Engineer: The target is methylmalonyl-CoA epimerase from Gemmatimonadaceae.

Target sequence: MTEPVRRGTRIAHIGVAVRAIDELLPFMRDVLDMPEVPLGNSDGATIVGLASGDSLVELLEAQAEDTPIGKYVAKRGPGIHHVCFAVDDLDGMLQKCRDAGLRLIDETPRIGAEGKRIAFLHPSATGGVLVELSEY

Starting binder: SKISEEERKELERLLAIVKEKMDIENKKADGAKAVIQELYNKGASKEDIDKAKEVLAYLQRVDYDLLLIKREIRRRLAQ

Folding the sequences together gives this model.
Amino acid sequence: MTEPVRRGTRIAHIGVAVRAIDELLPFMRDVLDMPEVPLGNSDGATIVGLASGDSLVELLEAQAEDTPIGKYVAKRGPGIHHVCFAVDDLDGMLQKCRDAGLRLIDETPRIGAEGKRIAFLHPSATGGVLVELSEY
Amino acid sequence: SKISEEERKELERLLAIVKEKMDIENKKADGAKAVIQELYNKGASKEDIDKAKEVLAYLQRVDYDLLLIKREIRRRLAQ
Repeated sequence: MTEPVRRGTRIAHIGVAVRAIDELLPFMRDVLDMPEVPLGNSDGATIVGLASGDSLVELLEAQAEDTPIGKYVAKRGPGIHHVCFAVDDLDGMLQKCRDAGLRLIDETPRIGAEGKRIAFLHPSATGGVLVELSEY
Repeated sequence: SKISEEERKELERLLAIVKEKMDIENKKADGAKAVIQELYNKGASKEDIDKAKEVLAYLQRVDYDLLLIKREIRRRLAQ
């Protein structure tokens, strides 16, 4: 059995916090012709994916005000919440992050909305930008 | 078209029911994620992990059907 071809680091998705999915979904689906991709819920947010090539835009609507997306929108309004990069070897990449002194939110991988292993870096490590890593 | 006050009350009641059902599906999905996590932790085969991911995907399709109903109710309430 051969090893899969390594794909390298790619943008997996951009998470966009919204007050309501209906506020942005028609633009992306109907004007930009981005196919809707069913996704579940995570961290108290309803997620609708919009396909952009091999990447997604994820519209994130809080299910309650006391959730991460709810707090984000209350404090900052709607906007880009995070970027996710897919990597071939999540454990190896997290170790590279630790070796570089980058602070992690998730010290060990957890399962994200797509059933993939994921981990978030602490924004202090990345200039205030929230970065997620996911494993192919 | 505009909806009556009576229709608005009924739609709000249905919306609450759908949100409650979606909460139940969220909990089932959390359980499915926990199974996937446990399989990774014990070094399970790719085949076993993929089967567990299929369970999560099924639950997400159920949640999506509820989400479509929720979106239609919201659309009608906006009239």

Analyst: All structures and binding effects here are computed, not measured.

Engineer: Does Q60K with D63L give the binder better affinity than it starts with?

Analyst: No, predicted affinity is poorer. On the binder's second helix, Q60 hydrogen-bonds to the backbone of target A113, and D63 to target N41. K60 just rests against target L39, and L63 hardly reaches N41. Binder N26 also loses its bond to N41. New bonds form elsewhere but apparently don't compensate.

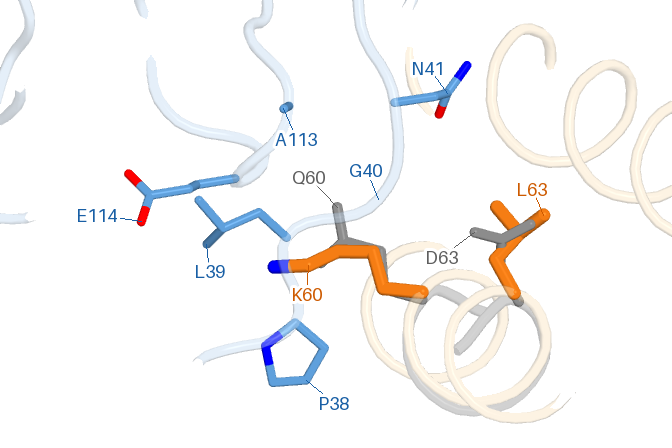
Q60K and D63L near target L39, N41 and A113, with old side chains gray, new ones orange and target residues blue. Here and below, any dashes link polar atoms that lie close in one sampled model; the text follows the consensus of the predictions, so the two can differ.

Engineer: Would Q60Y with R74F compromise the binder's hold?

Analyst: Yes, the predicted hold weakens. Y60 keeps the bond to target A113 and spreads over target P38 through G40, but F74 gives up the salt bridge R74 makes to target E61. That loss may outweigh the added packing, though the effects can't be separated.

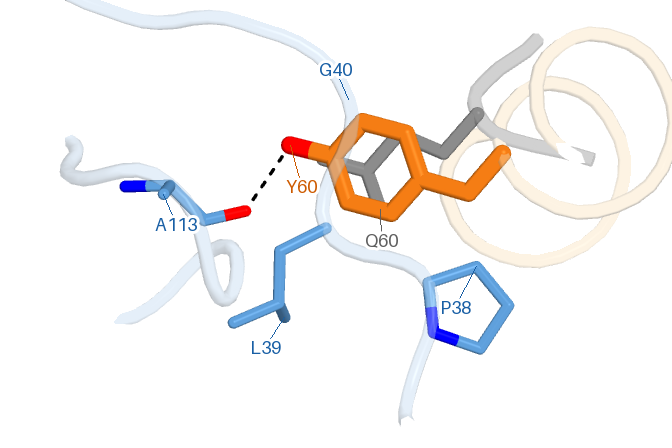
Q60Y beside target P38, L39, G40 and A113.

Engineer: Does the Y64K mutant bind more tightly?

Analyst: No, predicted binding is far weaker. Y64, on the second helix, hydrogen-bonds to target E36 and lies against target P38. Lysine might seem a natural partner for glutamate, but the mutant has no reliable modelled placement, so contacts can't explain the drop.

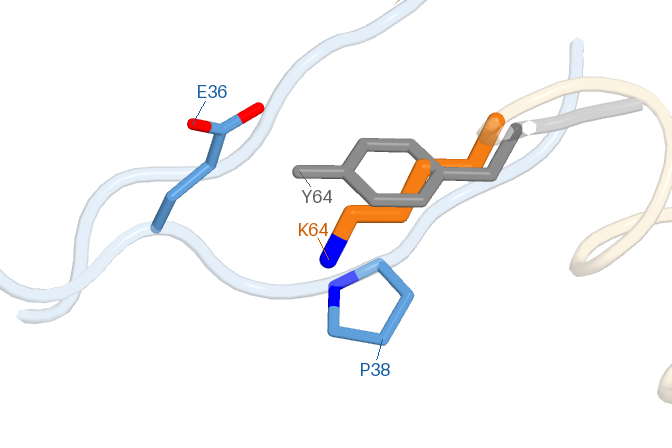
Y64K near target E36 and P38.

Engineer: Does K53R improve affinity?

Analyst: Yes, predicted affinity is better, making this the current lead. K53, early in the second helix, only grazes target G115. Arginine hydrogen-bonds to that residue's backbone and packs against it and target K116, plausibly because its broad guanidinium group offers more reach and more donors. Farther along, binder R71 switches its salt bridge from target E36 to D22, and binder R74 loses its own.

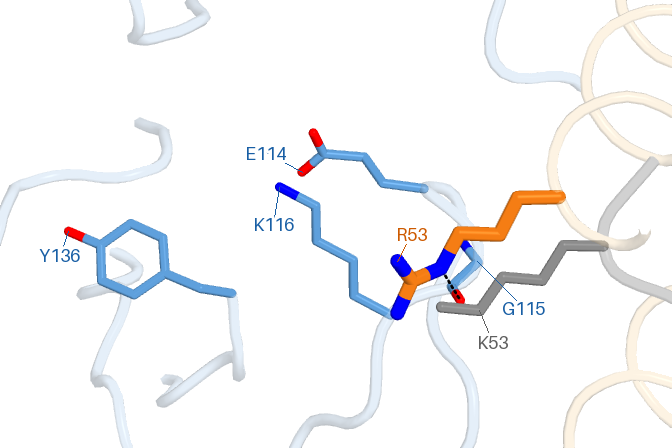
K53R beside target G115 and K116.

Engineer: Would Y40F with D65K loosen the current lead's hold?

Analyst: Unlikely; the predicted hold stays about the same, so neither is kept. On the first helix, F40 packs against target I111 and R117 just as tyrosine does, suggesting the hydroxyl is dispensable. Binder position 65 has no lasting target contact with either charge.

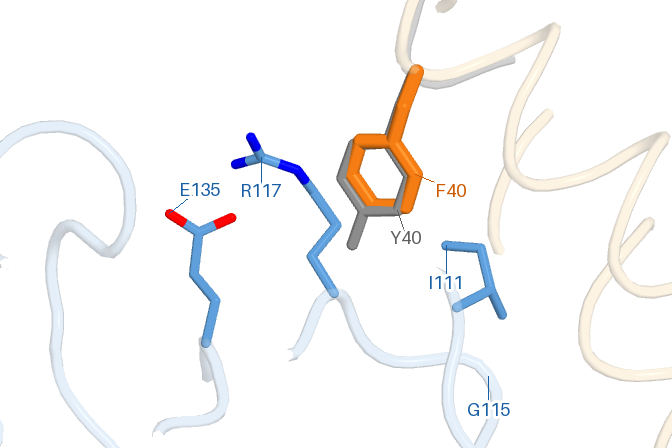
Y40F beside target I111 and R117.

Engineer: Does the mutant with Y40K and R53K bind more tightly?

Analyst: No, predicted binding is far weaker, and the binder can't be placed with confidence. Reverting position 53 undoes the earlier gain, while K40 replaces a ring with a positive charge where target I111 and R117 would sit. Both could plausibly hurt.

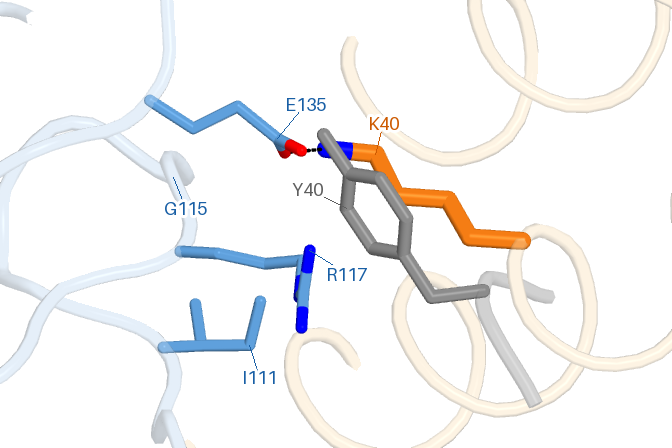
Y40K near target I111 and R117.

Engineer: Does Q60E with R71T give better affinity?

Analyst: No, computed affinity is poorer. In the current lead, Q60 hydrogen-bonds to the backbones of target L39 and A113. Glutamate still packs nearby but loses those bonds, perhaps because it has no amide hydrogens to donate. T71 touches target D22 without arginine's salt bridge. Either change could be responsible.

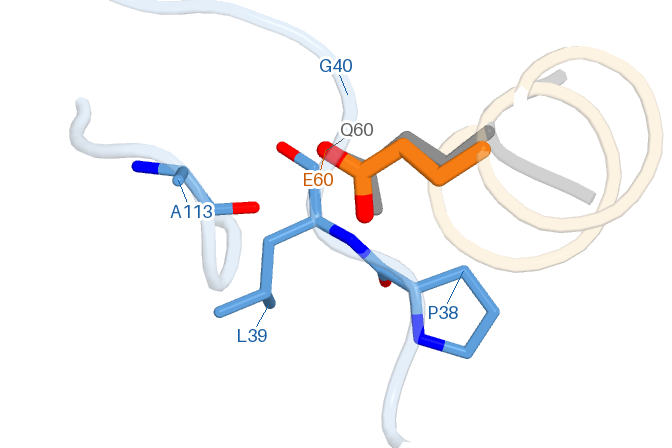
Q60E beside target P38, L39, G40 and A113.

Engineer: Would N26L compromise the hold?

Analyst: Yes, the predicted hold is far weaker. N26, on the first helix, both packs against and hydrogen-bonds to target N41. Leucine is similar in size and keeps only the packing, which suggests the polar amide matters. Binder Q60 also loses its bond to target L39.

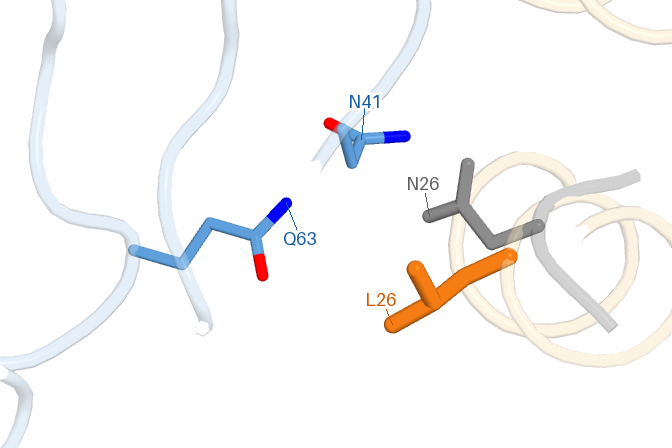
N26L beside target N41.

Engineer: Does the mutant with E25Y and R71V bind more tightly?

Analyst: Yes, it is predicted to, and it becomes the current lead. Binder position 25 makes no persistent target contact before or after. V71 still rests against target D22, without the salt bridge. Elsewhere, binder R61 gains a salt bridge to target E36, while binder Y64 gives up its bond to E36 and gains packing against target L25. That rearrangement may explain the gain, but neither substitution can be credited alone.

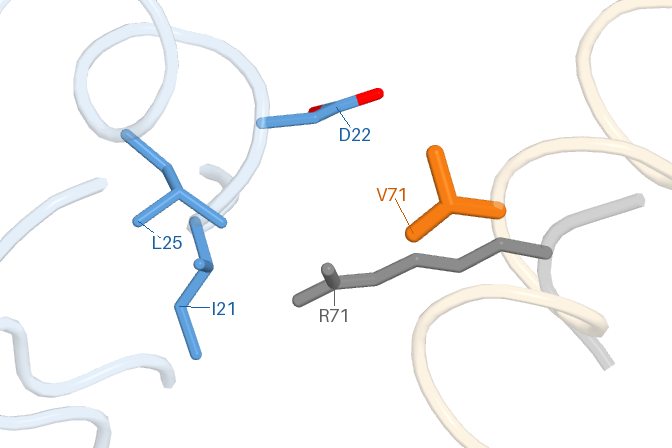
R71V beside target I21, D22 and L25.

Engineer: Does N26S with L68H give better affinity?

Analyst: No, predicted affinity is far poorer. S26 keeps a hydrogen bond to target N41 but loses the packing. L68, on the second helix, only brushes target L25 and R29, whereas histidine bonds to target E36. Binder R61 loses its salt bridge there, so both sites are disturbed.

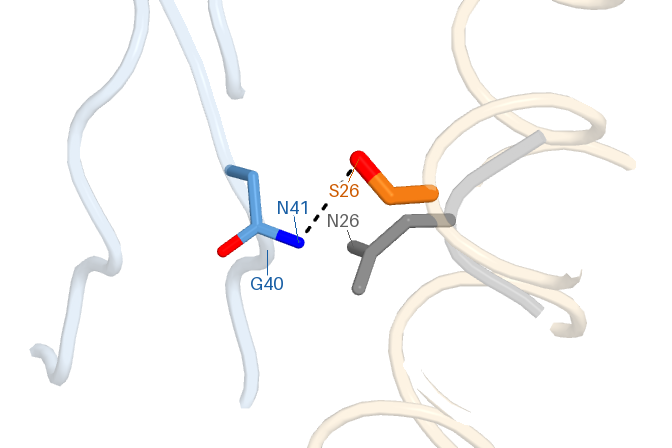
N26S beside target G40 and N41.

Engineer: Would Q60N weaken the hold?

Analyst: Unlikely; the predicted hold is about the same, and the lead stands. The shorter amide packs along target P38 through G40 but loses glutamine's backbone bonds. Binder L67 gains packing on target I21 and T46, and binder R74 pairs with target D22, which may compensate.

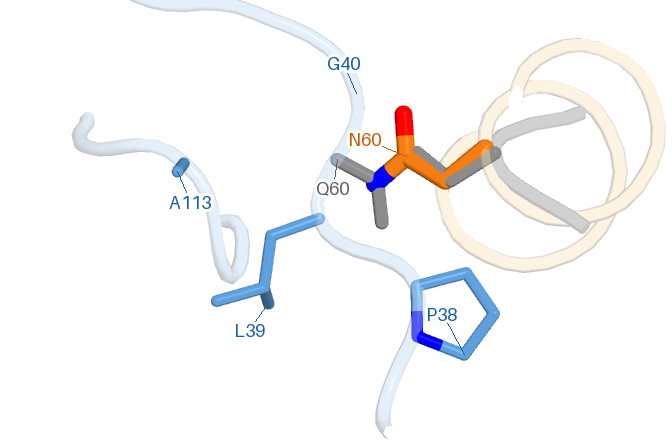
Q60N beside target P38, L39, G40 and A113.

Engineer: Does L68H by itself bind more tightly?

Analyst: No, modelled binding is weaker. Histidine again bonds to target E36, and binder R61 again loses its salt bridge, possibly a poor trade. The drop is smaller than with N26S included, implying that serine does harm of its own.

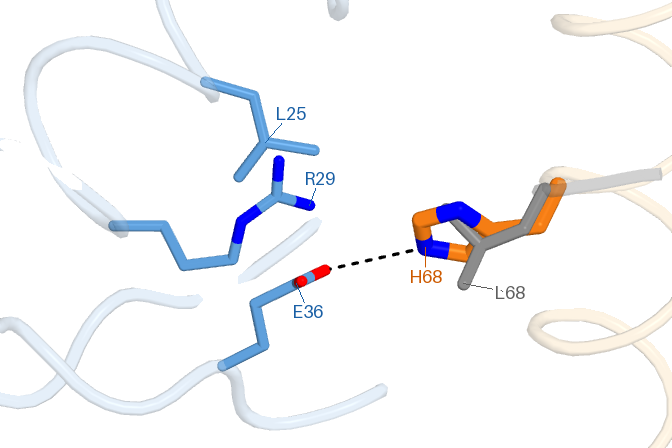
L68H near target L25, R29 and E36.

Engineer: Does L68K improve affinity?

Analyst: No, predicted affinity is poorer. Lysine finds no stable target partner. Binder R61 loses its bridge to target E36, and binder Y64 loses touch with target L25 and R29. Since histidine also disrupts that bridge, leucine may help by leaving its neighbours well arranged.

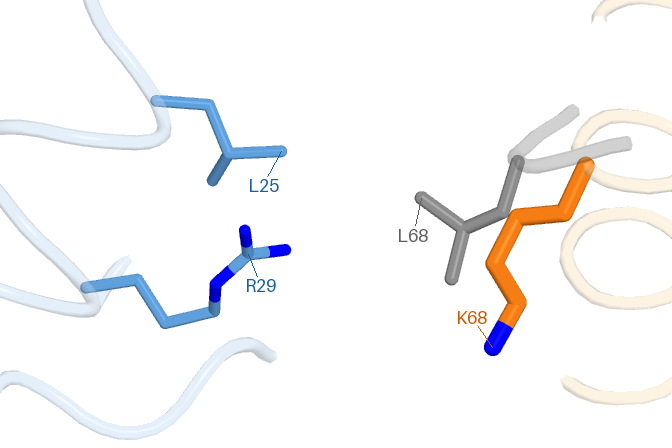
L68K near target L25 and R29.

Engineer: Would Q60N with Y64N compromise the hold?

Analyst: Unlikely; the computed hold barely changes, and neither is carried forward. N60 bonds to the backbone of target A113. N64 gives up tyrosine's contacts with target L25, R29 and V48, but stays against P38 and bonds to E36. Binder R61 loses its bridge, while extra packing by binder D63 and L67 may offset the losses. So position 64 can do without a ring, at least alongside N60.

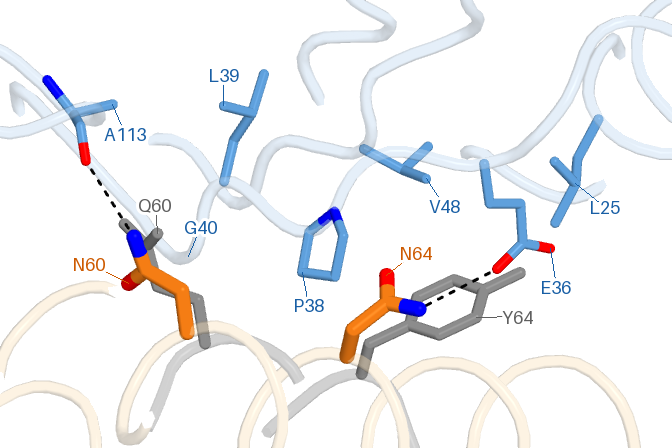
Q60N and Y64N near target E36, P38, G40 and A113.

Engineer: Does the Q37Y mutant bind more tightly?

Analyst: No, predicted binding is essentially unchanged, so Q37 stays. Both side chains pack against target I111 from the first helix, and the larger ring finds no additional partner.

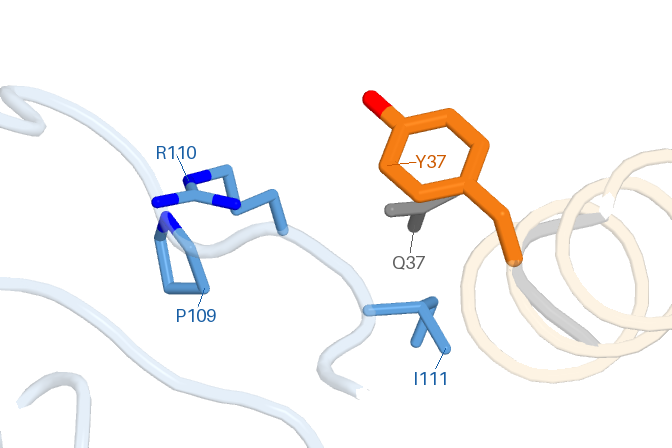
Q37Y beside target P109, R110 and I111.

Engineer: Does A44G give better affinity?

Analyst: No, predicted affinity is about equal, and it isn't kept. This position lies in the loop between the binder's helices, where neither residue has a sustained contact with the target.

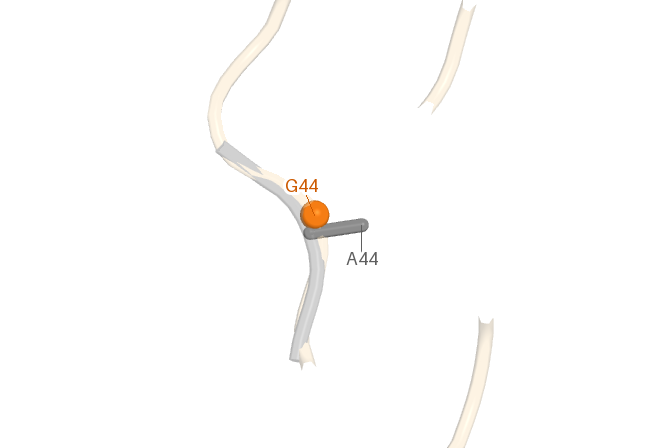
A44G, with no target residue close enough to be drawn.

Engineer: Which design is best overall?

Analyst: The one carrying E25Y, K53R and R71V. It is predicted to bind far better than the starting design, with a confidently modelled interface.

Final binder: SKISEEERKELERLLAIVKEKMDIYNKKADGAKAVIQELYNKGASKEDIDKAREVLAYLQRVDYDLLLIKVEIRRRLAQ

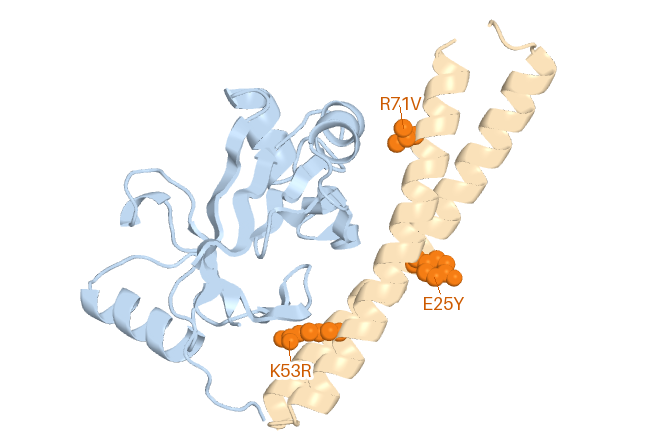
The final complex, with the target pale blue, the binder pale orange and side chains that differ from the start as orange spheres.

Engineer: What does this target want from a binder?

Analyst: On the binder's first helix, the predictions favor asparagine at 26, which both packs against and bonds to target N41. Binder K33 bonds to that residue's backbone and joins I36, Q37 and Y40 around target I111. Position 40 suits an aromatic ring, with or without a hydroxyl.

On the second helix, they favor arginine at 53 for the backbone of target G115, and a neutral amide at 60 along target P38 to G40. Binder R61 pairs with target E36, beside tyrosine at 64, or asparagine when 60 is also asparagine. Leucine is preferred at 68, and valine serves at 71 in combination with Y25.

They argue against leucine or serine at 26, lysine at 64, and histidine or lysine at 68. Charges at 40 and 60 also look risky, though those appear only alongside other substitutions.